Target, a thioesterase domain-containing protein from Snodgrassella: MPAQPELFKALFNHYLNLPHCRWLKIYGDCSTNEPVISINWRDELIENTDSGNIHGGVITTLVDMASACSLAALFQQFETTATLDMRIDYLKQPTAHQSIHVRAHCYKHEGQIAFIRSHCFQEDENQPFALGMATFIHTPLSETEKQALQKYLQQEQAK

Starting minibinder: SSYSSRVRRYFPFLYILFLYLVEEGYSDEEIKRELMSFLRRHGADVSERDARRMIREFYRRKRN

The two are predicted to dock like this:
Amino acid sequence: MPAQPELFKALFNHYLNLPHCRWLKIYGDCSTNEPVISINWRDELIENTDSGNIHGGVITTLVDMASACSLAALFQQFETTATLDMRIDYLKQPTAHQSIHVRAHCYKHEGQIAFIRSHCFQEDENQPFALGMATFIHTPLSETEKQALQKYLQQEQAK
Amino acid sequence: SSYSSRVRRYFPFLYILFLYLVEEGYSDEEIKRELMSFLRRHGADVSERDARRMIREFYRRKRN
Repeated sequence: MPAQPELFKALFNHYLNLPHCRWLKIYGDCSTNEPVISINWRDELIENTDSGNIHGGVITTLVDMASACSLAALFQQFETTATLDMRIDYLKQPTAHQSIHVRAHCYKHEGQIAFIRSHCFQEDENQPFALGMATFIHTPLSETEKQALQKYLQQEQAK
Repeated sequence: SSYSSRVRRYFPFLYILFLYLVEEGYSDEEIKRELMSFLRRHGADVSERDARRMIREFYRRKRN
């Protein structure tokens, strides 16, 4: 059966509006099994104005969110996800004043464990500035748990 | 006692589930069973004592 696209959109918007995510002004589309999420470059993202280094949590947050989105899109059902492990390998400094994109792909899943890789890139996806590897637990919700989530999301939409 | 990091990771959803179950008229024992069942399925089992403590904390949060 097809997914409930309006409900997945509501869940994605909920995550985008969490306090730590809202600050980043994340945009993108979580409707495919290889979602791309993005942020525009802003001076607030720079940890050290002399070096131009981006705050360490920014990339981590994008990779985690893109990874969760890839699983939601892949399974097309209500699930909870939790990050078991994440590693980000920084290959080079990102270029200032260019948007940052993260594409995630679940390349293997067995039972409740999913393995995701991510490319963090700017203008050329073939020249990423960072690579992410993550391991997630994903668990289908019971019917009662689905109803609880649906009611919560409907209430959040009415705000 | 403090909850494991895995249990704490689920607290936002556990609270959503708790609020729903209260609104639907579940007893505290039924709520305990539902929260423990969720946690067990997510590899984050807790004792009945810890589940009862969690419910007391959630009721306090609901009042505030």

The site comprises a target helix bearing Thr144 to Gln155, strands bearing Thr80 to Leu84 and Thr139, and adjoining loops. The binder meets it with Phe13, Ile16, Leu17, Tyr20 and Glu23 from its first helix, and Phe38, Arg41 and His42 from its second. All structures and outcomes here are computed predictions, which real binding may not follow.

## Variant 1

Following Arg9→Ser, Leu17→Ala and Glu24→Gln, the predicted complex is far less stable than with the starting design, the current lead. No reliable binding arrangement emerges. Leu17 lay against target Glu145, while the other two only grazed the target. Alanine may leave a gap, but the effects cannot be separated.

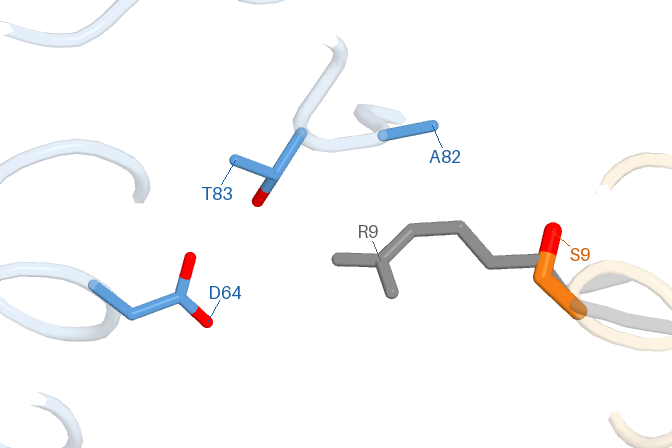
Arg9→Ser, overlaid on the earlier pose, near Asp64, Ala82 and Thr83 (old side chain gray, new orange, target blue). Throughout, dashed lines are the polar contacts of just the one model drawn; the text follows the consensus of the predictions, so the two can differ.

## Variant 2

Swapped into the current lead, Arg6→Phe, Tyr20→Leu and Arg41→Trp greatly impair predicted binding. The binder's placement becomes uncertain. Arg6 had no lasting partner, but Tyr20's ring covered target Thr144, Gln147, Ala148 and Lys151, and Arg41 formed a salt bridge with target Glu145. Either loss could matter.

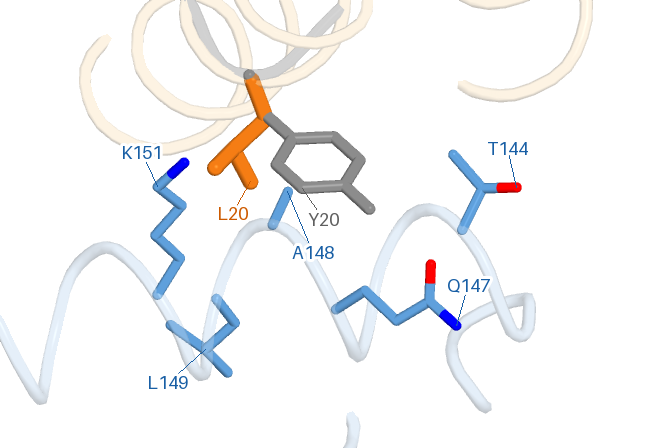
Tyr20→Leu, overlaid on the earlier pose, near target Thr144, Gln147, Ala148 and Lys151.

## Variant 3

When Tyr20→Phe, Glu23→Ile and Tyr26→Phe are applied, contact with the target should weaken sharply. No dependable complex forms in the model. The changes remove the charge paired with target Lys151 and the hydroxyls of both tyrosines, including loop residue Tyr26 near target Thr144. This edge may need polar groups.

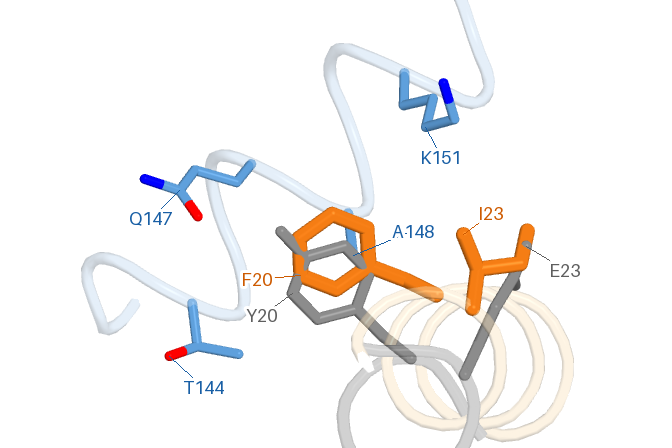
Tyr20→Phe and Glu23→Ile near target Thr144, Gln147, Ala148 and Lys151.

## Variant 4

The Ile16→Trp variant should bind less avidly than the current lead. Both side chains rest against target Tyr152, so the larger ring gains no new partner. The contacts leave the decline unexplained.

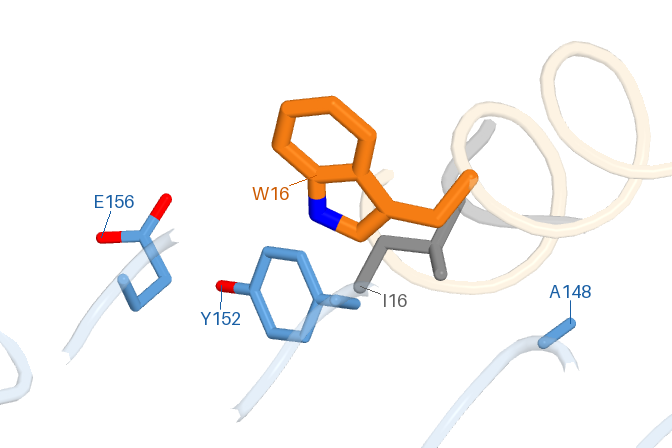
Ile16→Trp near target Ala148, Tyr152 and Glu156.

## Variant 5

Following Phe13→Leu, Glu23→Ile and Arg41→Ile, the modelled complex is much less stable. Its geometry is unresolved. Phe13 nestled among target Leu141, Glu145 and Leu149, and isoleucine cannot replace the salt bridges to target Lys151 or Glu145. Packing and charge pairing may both suffer.

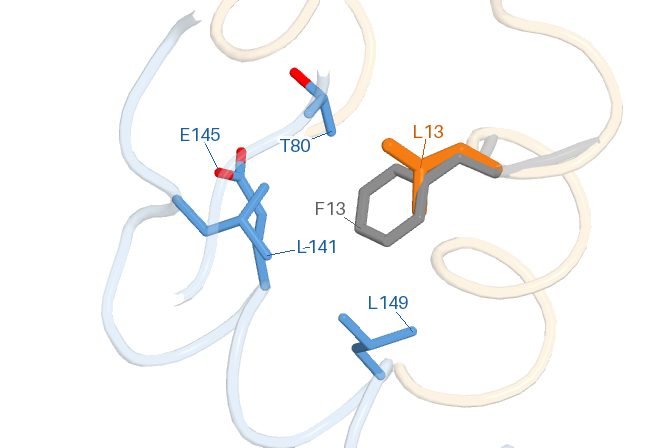
Phe13→Leu, overlaid on the earlier pose, near target Thr80, Leu141, Glu145 and Leu149.

## Variant 6

Introduced into the current lead, Arg9→Gln boosts predicted binding. Arginine only brushed the target, whereas glutamine settles against target Ala82 and Thr83 and hydrogen-bonds to the Thr83 backbone. A shorter, neutral amide seems well matched to this strand. Binder Arg6 also reaches target Leu84, and binder Phe13 reaches target Thr80. This variant becomes the current lead.

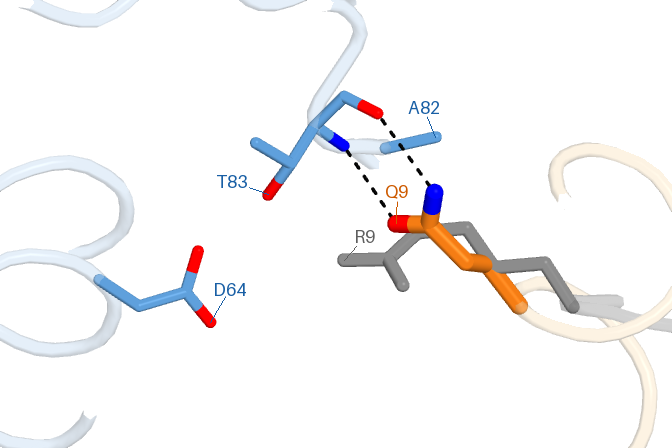
Arg9→Gln near target Asp64, Ala82 and Thr83.

## Variant 7

With Ile16→Gln, Glu24→Tyr and Arg41→His applied, the association should weaken greatly. The model cannot place the binder reliably. Arg41 had a backbone hydrogen bond with target Gln112 besides its salt bridge, and histidine is shorter and mostly uncharged. Putting polar glutamine beside target Tyr152 may also contribute.

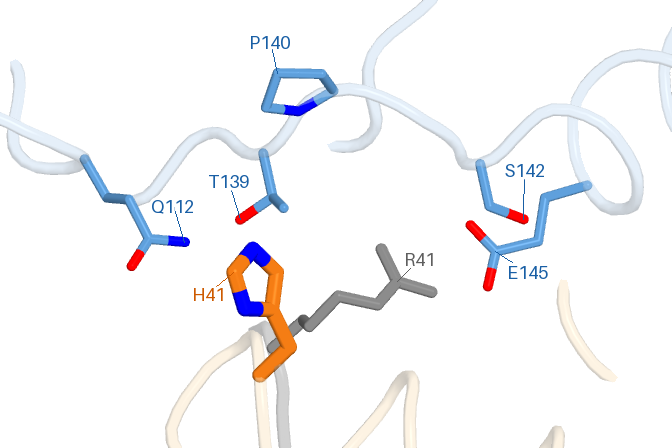
Arg41→His, overlaid on the earlier pose, near target Gln112, Pro140 and Glu145.

## Variant 8

The Arg41→Tyr variant should bind far less avidly than the current lead. This change alone leaves no trustworthy docking. Tyrosine cannot form a salt bridge with target Glu145, suggesting that arginine's charge and reach are needed, consistent with the earlier replacements here.

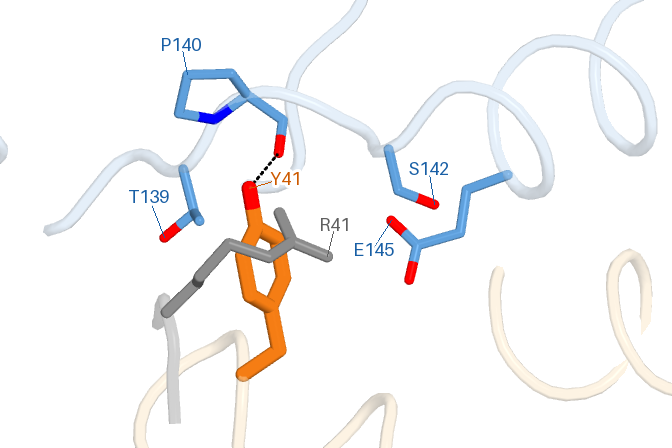
Arg41→Tyr near target Thr139, Pro140, Ser142 and Glu145.

## Variant 9

Following Pro12→Asp, the predicted complex is about equally stable. Proline, in the first helix, had no persistent contact. Aspartate just skims target Leu18, while binder Arg6 leaves target Leu84. The position appears peripheral, and the change is not kept.

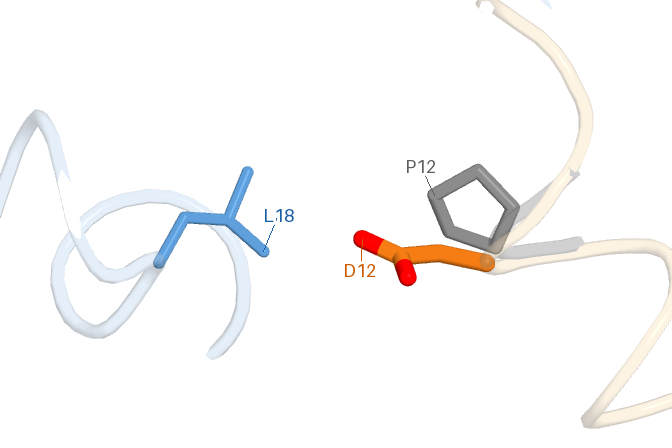
Pro12→Asp near target Leu18.

## Variant 10

Placed in the current lead, Ser37→Gly scarcely alters predicted binding. Neither residue at this second-helix position holds the target, although binder Tyr10 gains contact with target Thr81. The current lead stays.

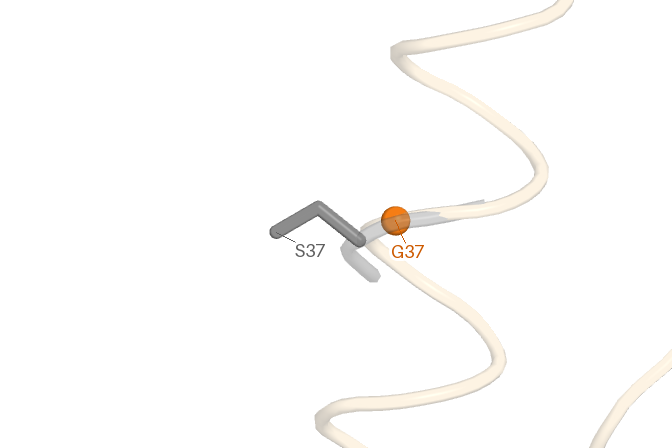
Ser37→Gly, with no target residue close enough to draw.

## Variant 11

When His42→Tyr is applied, the interaction should weaken. Tyrosine retains histidine's hydrogen bond to target Thr80 and contact with Thr139, adding Thr80 packing and a hydrogen bond to the Thr139 backbone. However, binder Arg6 and Phe13 lose target Leu84 and Thr80, respectively. The larger ring may gain locally at the first helix's expense.

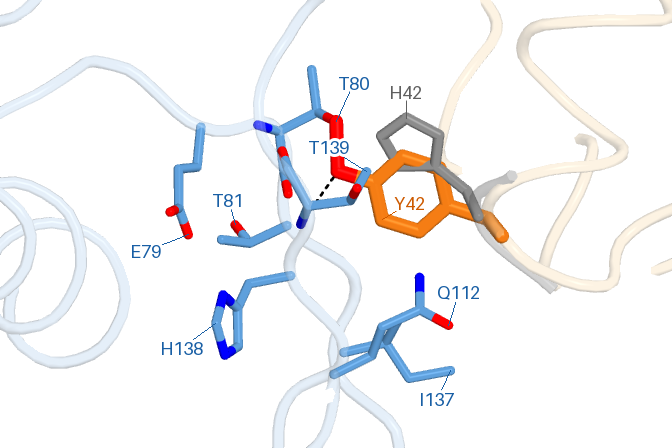
His42→Tyr near target Thr80, Gln112 and Thr139.

## Variant 12

The Tyr20→Ile variant should bind much less avidly than the current lead. No convincing arrangement remains. Tyrosine lay along the target helix and hydrogen-bonded to its Gln147. Isoleucine has neither the broad ring nor the hydroxyl, and both may matter.

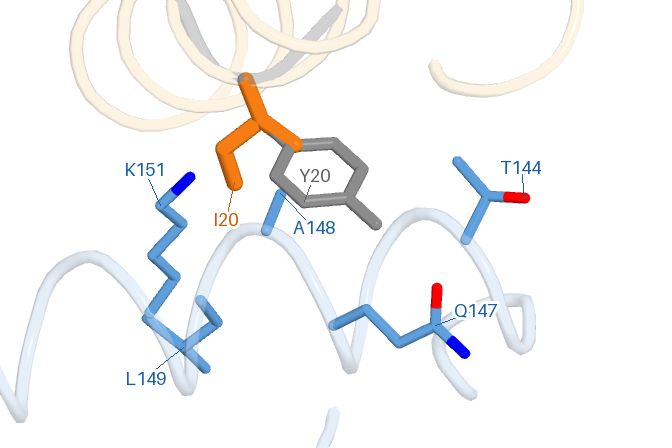
Tyr20→Ile, overlaid on the earlier pose, near target Thr144, Gln147, Ala148 and Lys151.

## Variant 13

Following Arg6→Val, Tyr10→Met and Arg41→Leu, the computed complex is far less stable. The binder's position is again uncertain. Arg6 touched target Leu84, and Tyr10 covered target Thr80 and Ala82. Losing Arg41's salt bridge could suffice, given variant 8, so little is learned about the other changes.

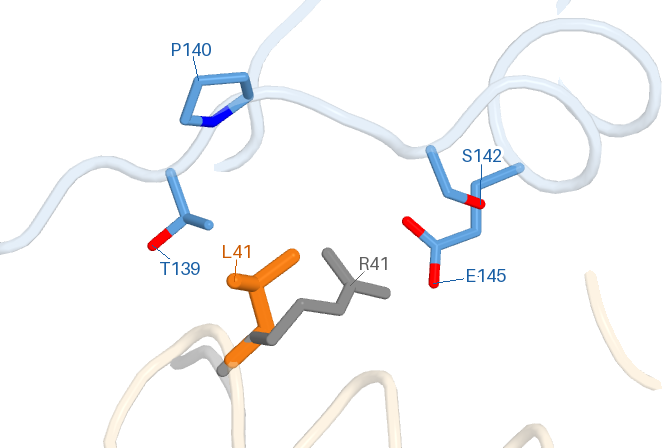
Arg41→Leu, overlaid on the earlier pose, near target Pro140, Ser142 and Glu145.

## Variant 14

Swapped into the current lead, Phe38→Met leaves predicted binding essentially unchanged. Flexible, nonpolar methionine meets target Thr80 and Glu145 as the ring did, and binder His42 adds packing against target Thr80. Aromaticity seems dispensable here, but the current lead keeps Phe38.

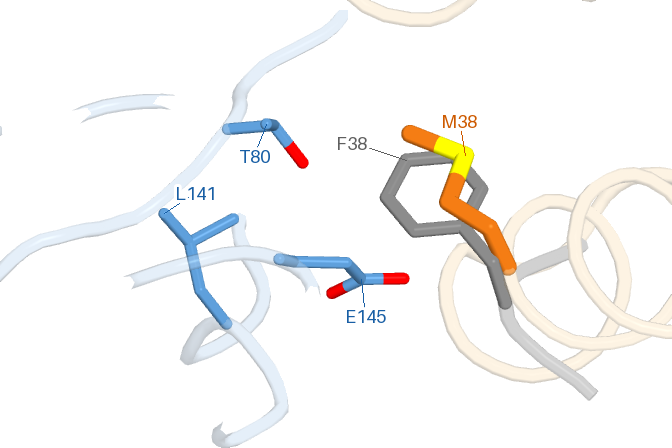
Phe38→Met near target Thr80, Leu141 and Glu145.

## Variant 15

When Tyr10→Glu, Tyr20→Ile and Leu21→Ala are applied, contact should weaken markedly. The model finds no secure placement. Rings disappear from beside both the target's strand and its helix, while Leu21 merely grazed target Thr144. Tyr20→Ile was highly damaging alone and could account for the result.

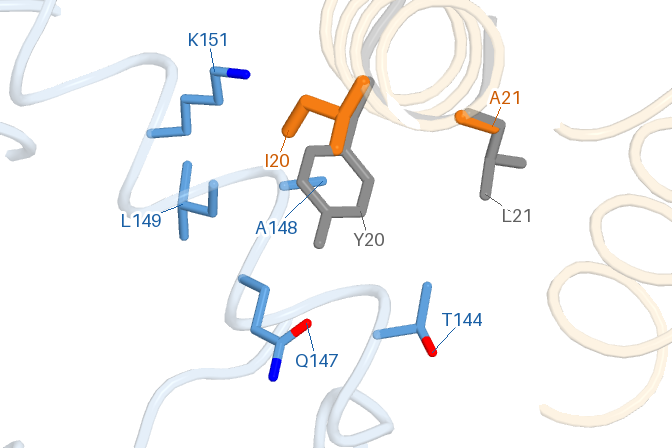
Tyr20→Ile and Leu21→Ala, overlaid on the earlier pose, near target Thr144, Gln147 and Lys151.

## Variant 16

The Phe38→Leu variant should bind less avidly than the current lead. Leucine still meets target Thr80 and Glu145, and binder Tyr10 gains target Thr81. But binder Arg6 loses target Leu84, and Arg41 loses its hydrogen bond with target Gln112. Branched leucine may fill this space less well than the longer phenylalanine or methionine.

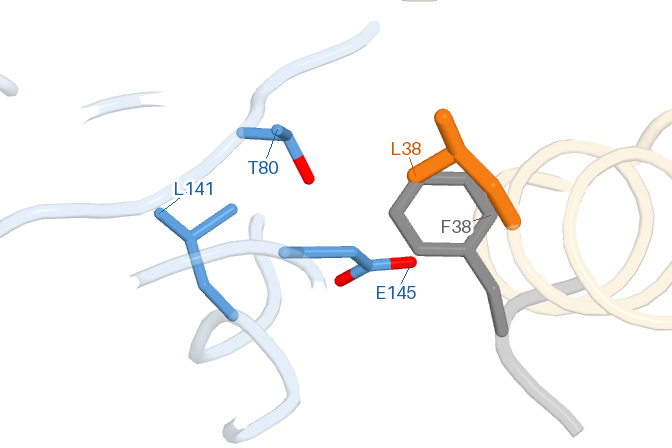
Phe38→Leu near target Thr80, Leu141 and Glu145.

## Variant 17

Following Glu23→Asp, Ser37→Gly and His42→Arg, the predicted complex is far more stable. Asp23 preserves the salt bridge to target Lys151, and Gly37 stays clear of the target. Arg42 keeps histidine's contacts with target Thr80 and Thr139, adding a hydrogen bond to the Pro140 backbone and a salt bridge to Glu145. Binder Tyr10 gains target Thr81, and binder Phe13 gains target Phe78.

Arginine's length and charge offer a plausible explanation, and Ser37→Gly was neutral alone, but neither Arg42 nor Asp23 is tested separately. All three changes enter the current lead.

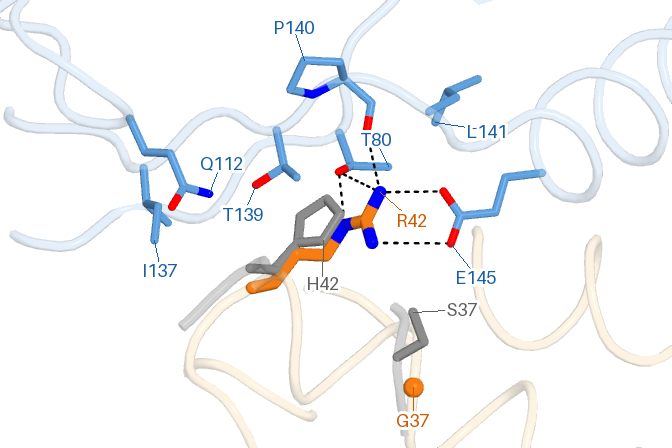
His42→Arg and Ser37→Gly, with target Thr80, Thr139, Pro140 and Glu145.

## Variant 18

Introduced into the current lead, Phe13→Leu, Ile16→Met and Glu34→Asp impair predicted binding. Leu13 keeps target Thr80 and Leu149 but loses Phe78, Leu141 and Glu145. Met16 retains target Tyr152 and trades Ala148 for His14 and Leu149. Asp34 loses a faint contact with target Thr144.

Target Lys151 switches its salt bridge from binder Asp23 to Glu24, and binder Tyr10 and Leu17 lose contacts, though Arg6 gains one. An underfilled pocket around position 13 is a possible cause.

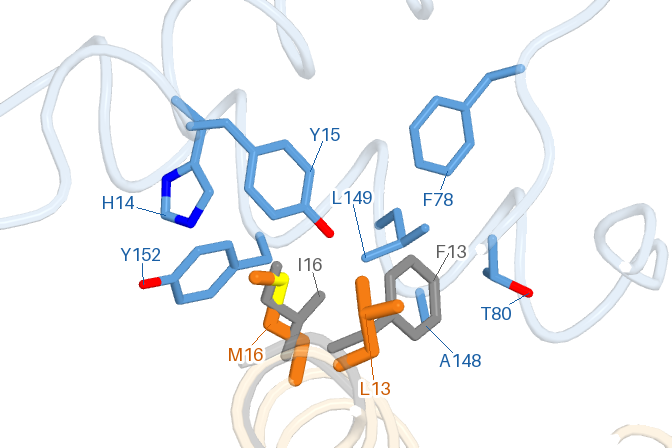
Phe13→Leu and Ile16→Met near target His14, Phe78, Thr80, Leu149 and Tyr152.

## Variant 19

When Ile16→Val, Tyr20→Phe and Arg42→Glu are applied, the interaction should weaken greatly. Val16 keeps target Tyr152 but loses Ala148. Phe20 preserves the ring's packing without the hydrogen bond to target Gln147. Glu42 still hydrogen-bonds to target Thr80 but loses Thr139, Pro140 and Glu145, whose like charge may repel it.

The binder shifts, with Gln9 leaving the target strand and Tyr10 gaining a hydrogen bond to the target's Thr81 backbone. No single change can be blamed.

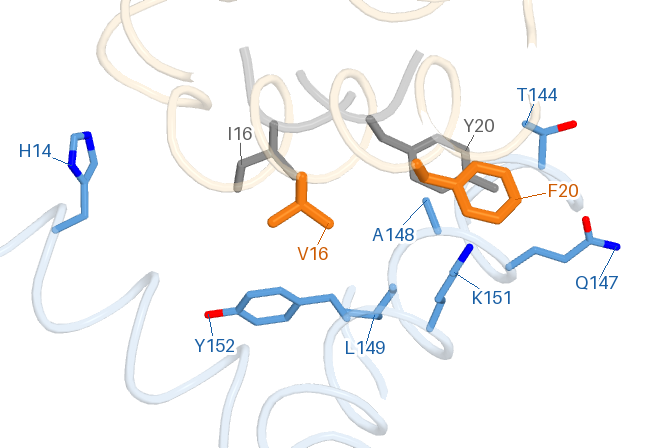
Tyr20→Phe and Ile16→Val near target Gln147, Ala148, Lys151 and Tyr152.

## What the target favors

The best design is variant 17, carrying Arg9→Gln, Glu23→Asp, Ser37→Gly and His42→Arg. Its interface is confidently modelled, and it is predicted to bind far better than the starting design.

Final sequence: SSYSSRVRQYFPFLYILFLYLVDEGYSDEEIKRELMGFLRRRGADVSERDARRMIREFYRRKRN

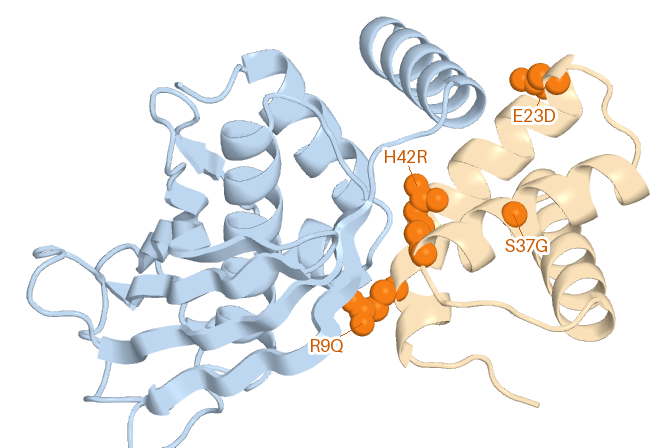
The final complex, target pale blue and binder pale orange, with side chains that differ from the start as orange spheres.

Along the binder's first helix, the predictions favor glutamine at 9 to hydrogen-bond with the target strand, and tyrosine at 20 to cover the target helix and reach Gln147. Isoleucine is preferred to tryptophan at 16. Tyr10, Phe13, Leu17 and an acid at 23 facing target Lys151 also carry the interface, though the evidence for them comes from combined changes.

On the second helix, the predictions favor arginine at 41 and probably 42, both paired with target Glu145, and phenylalanine or methionine at 38. Positions 12 and 37 appear tolerant. They disfavor removing Arg41's charge, replacing Tyr20 with an aliphatic residue, leucine at 38, and tyrosine or probably an acid at 42.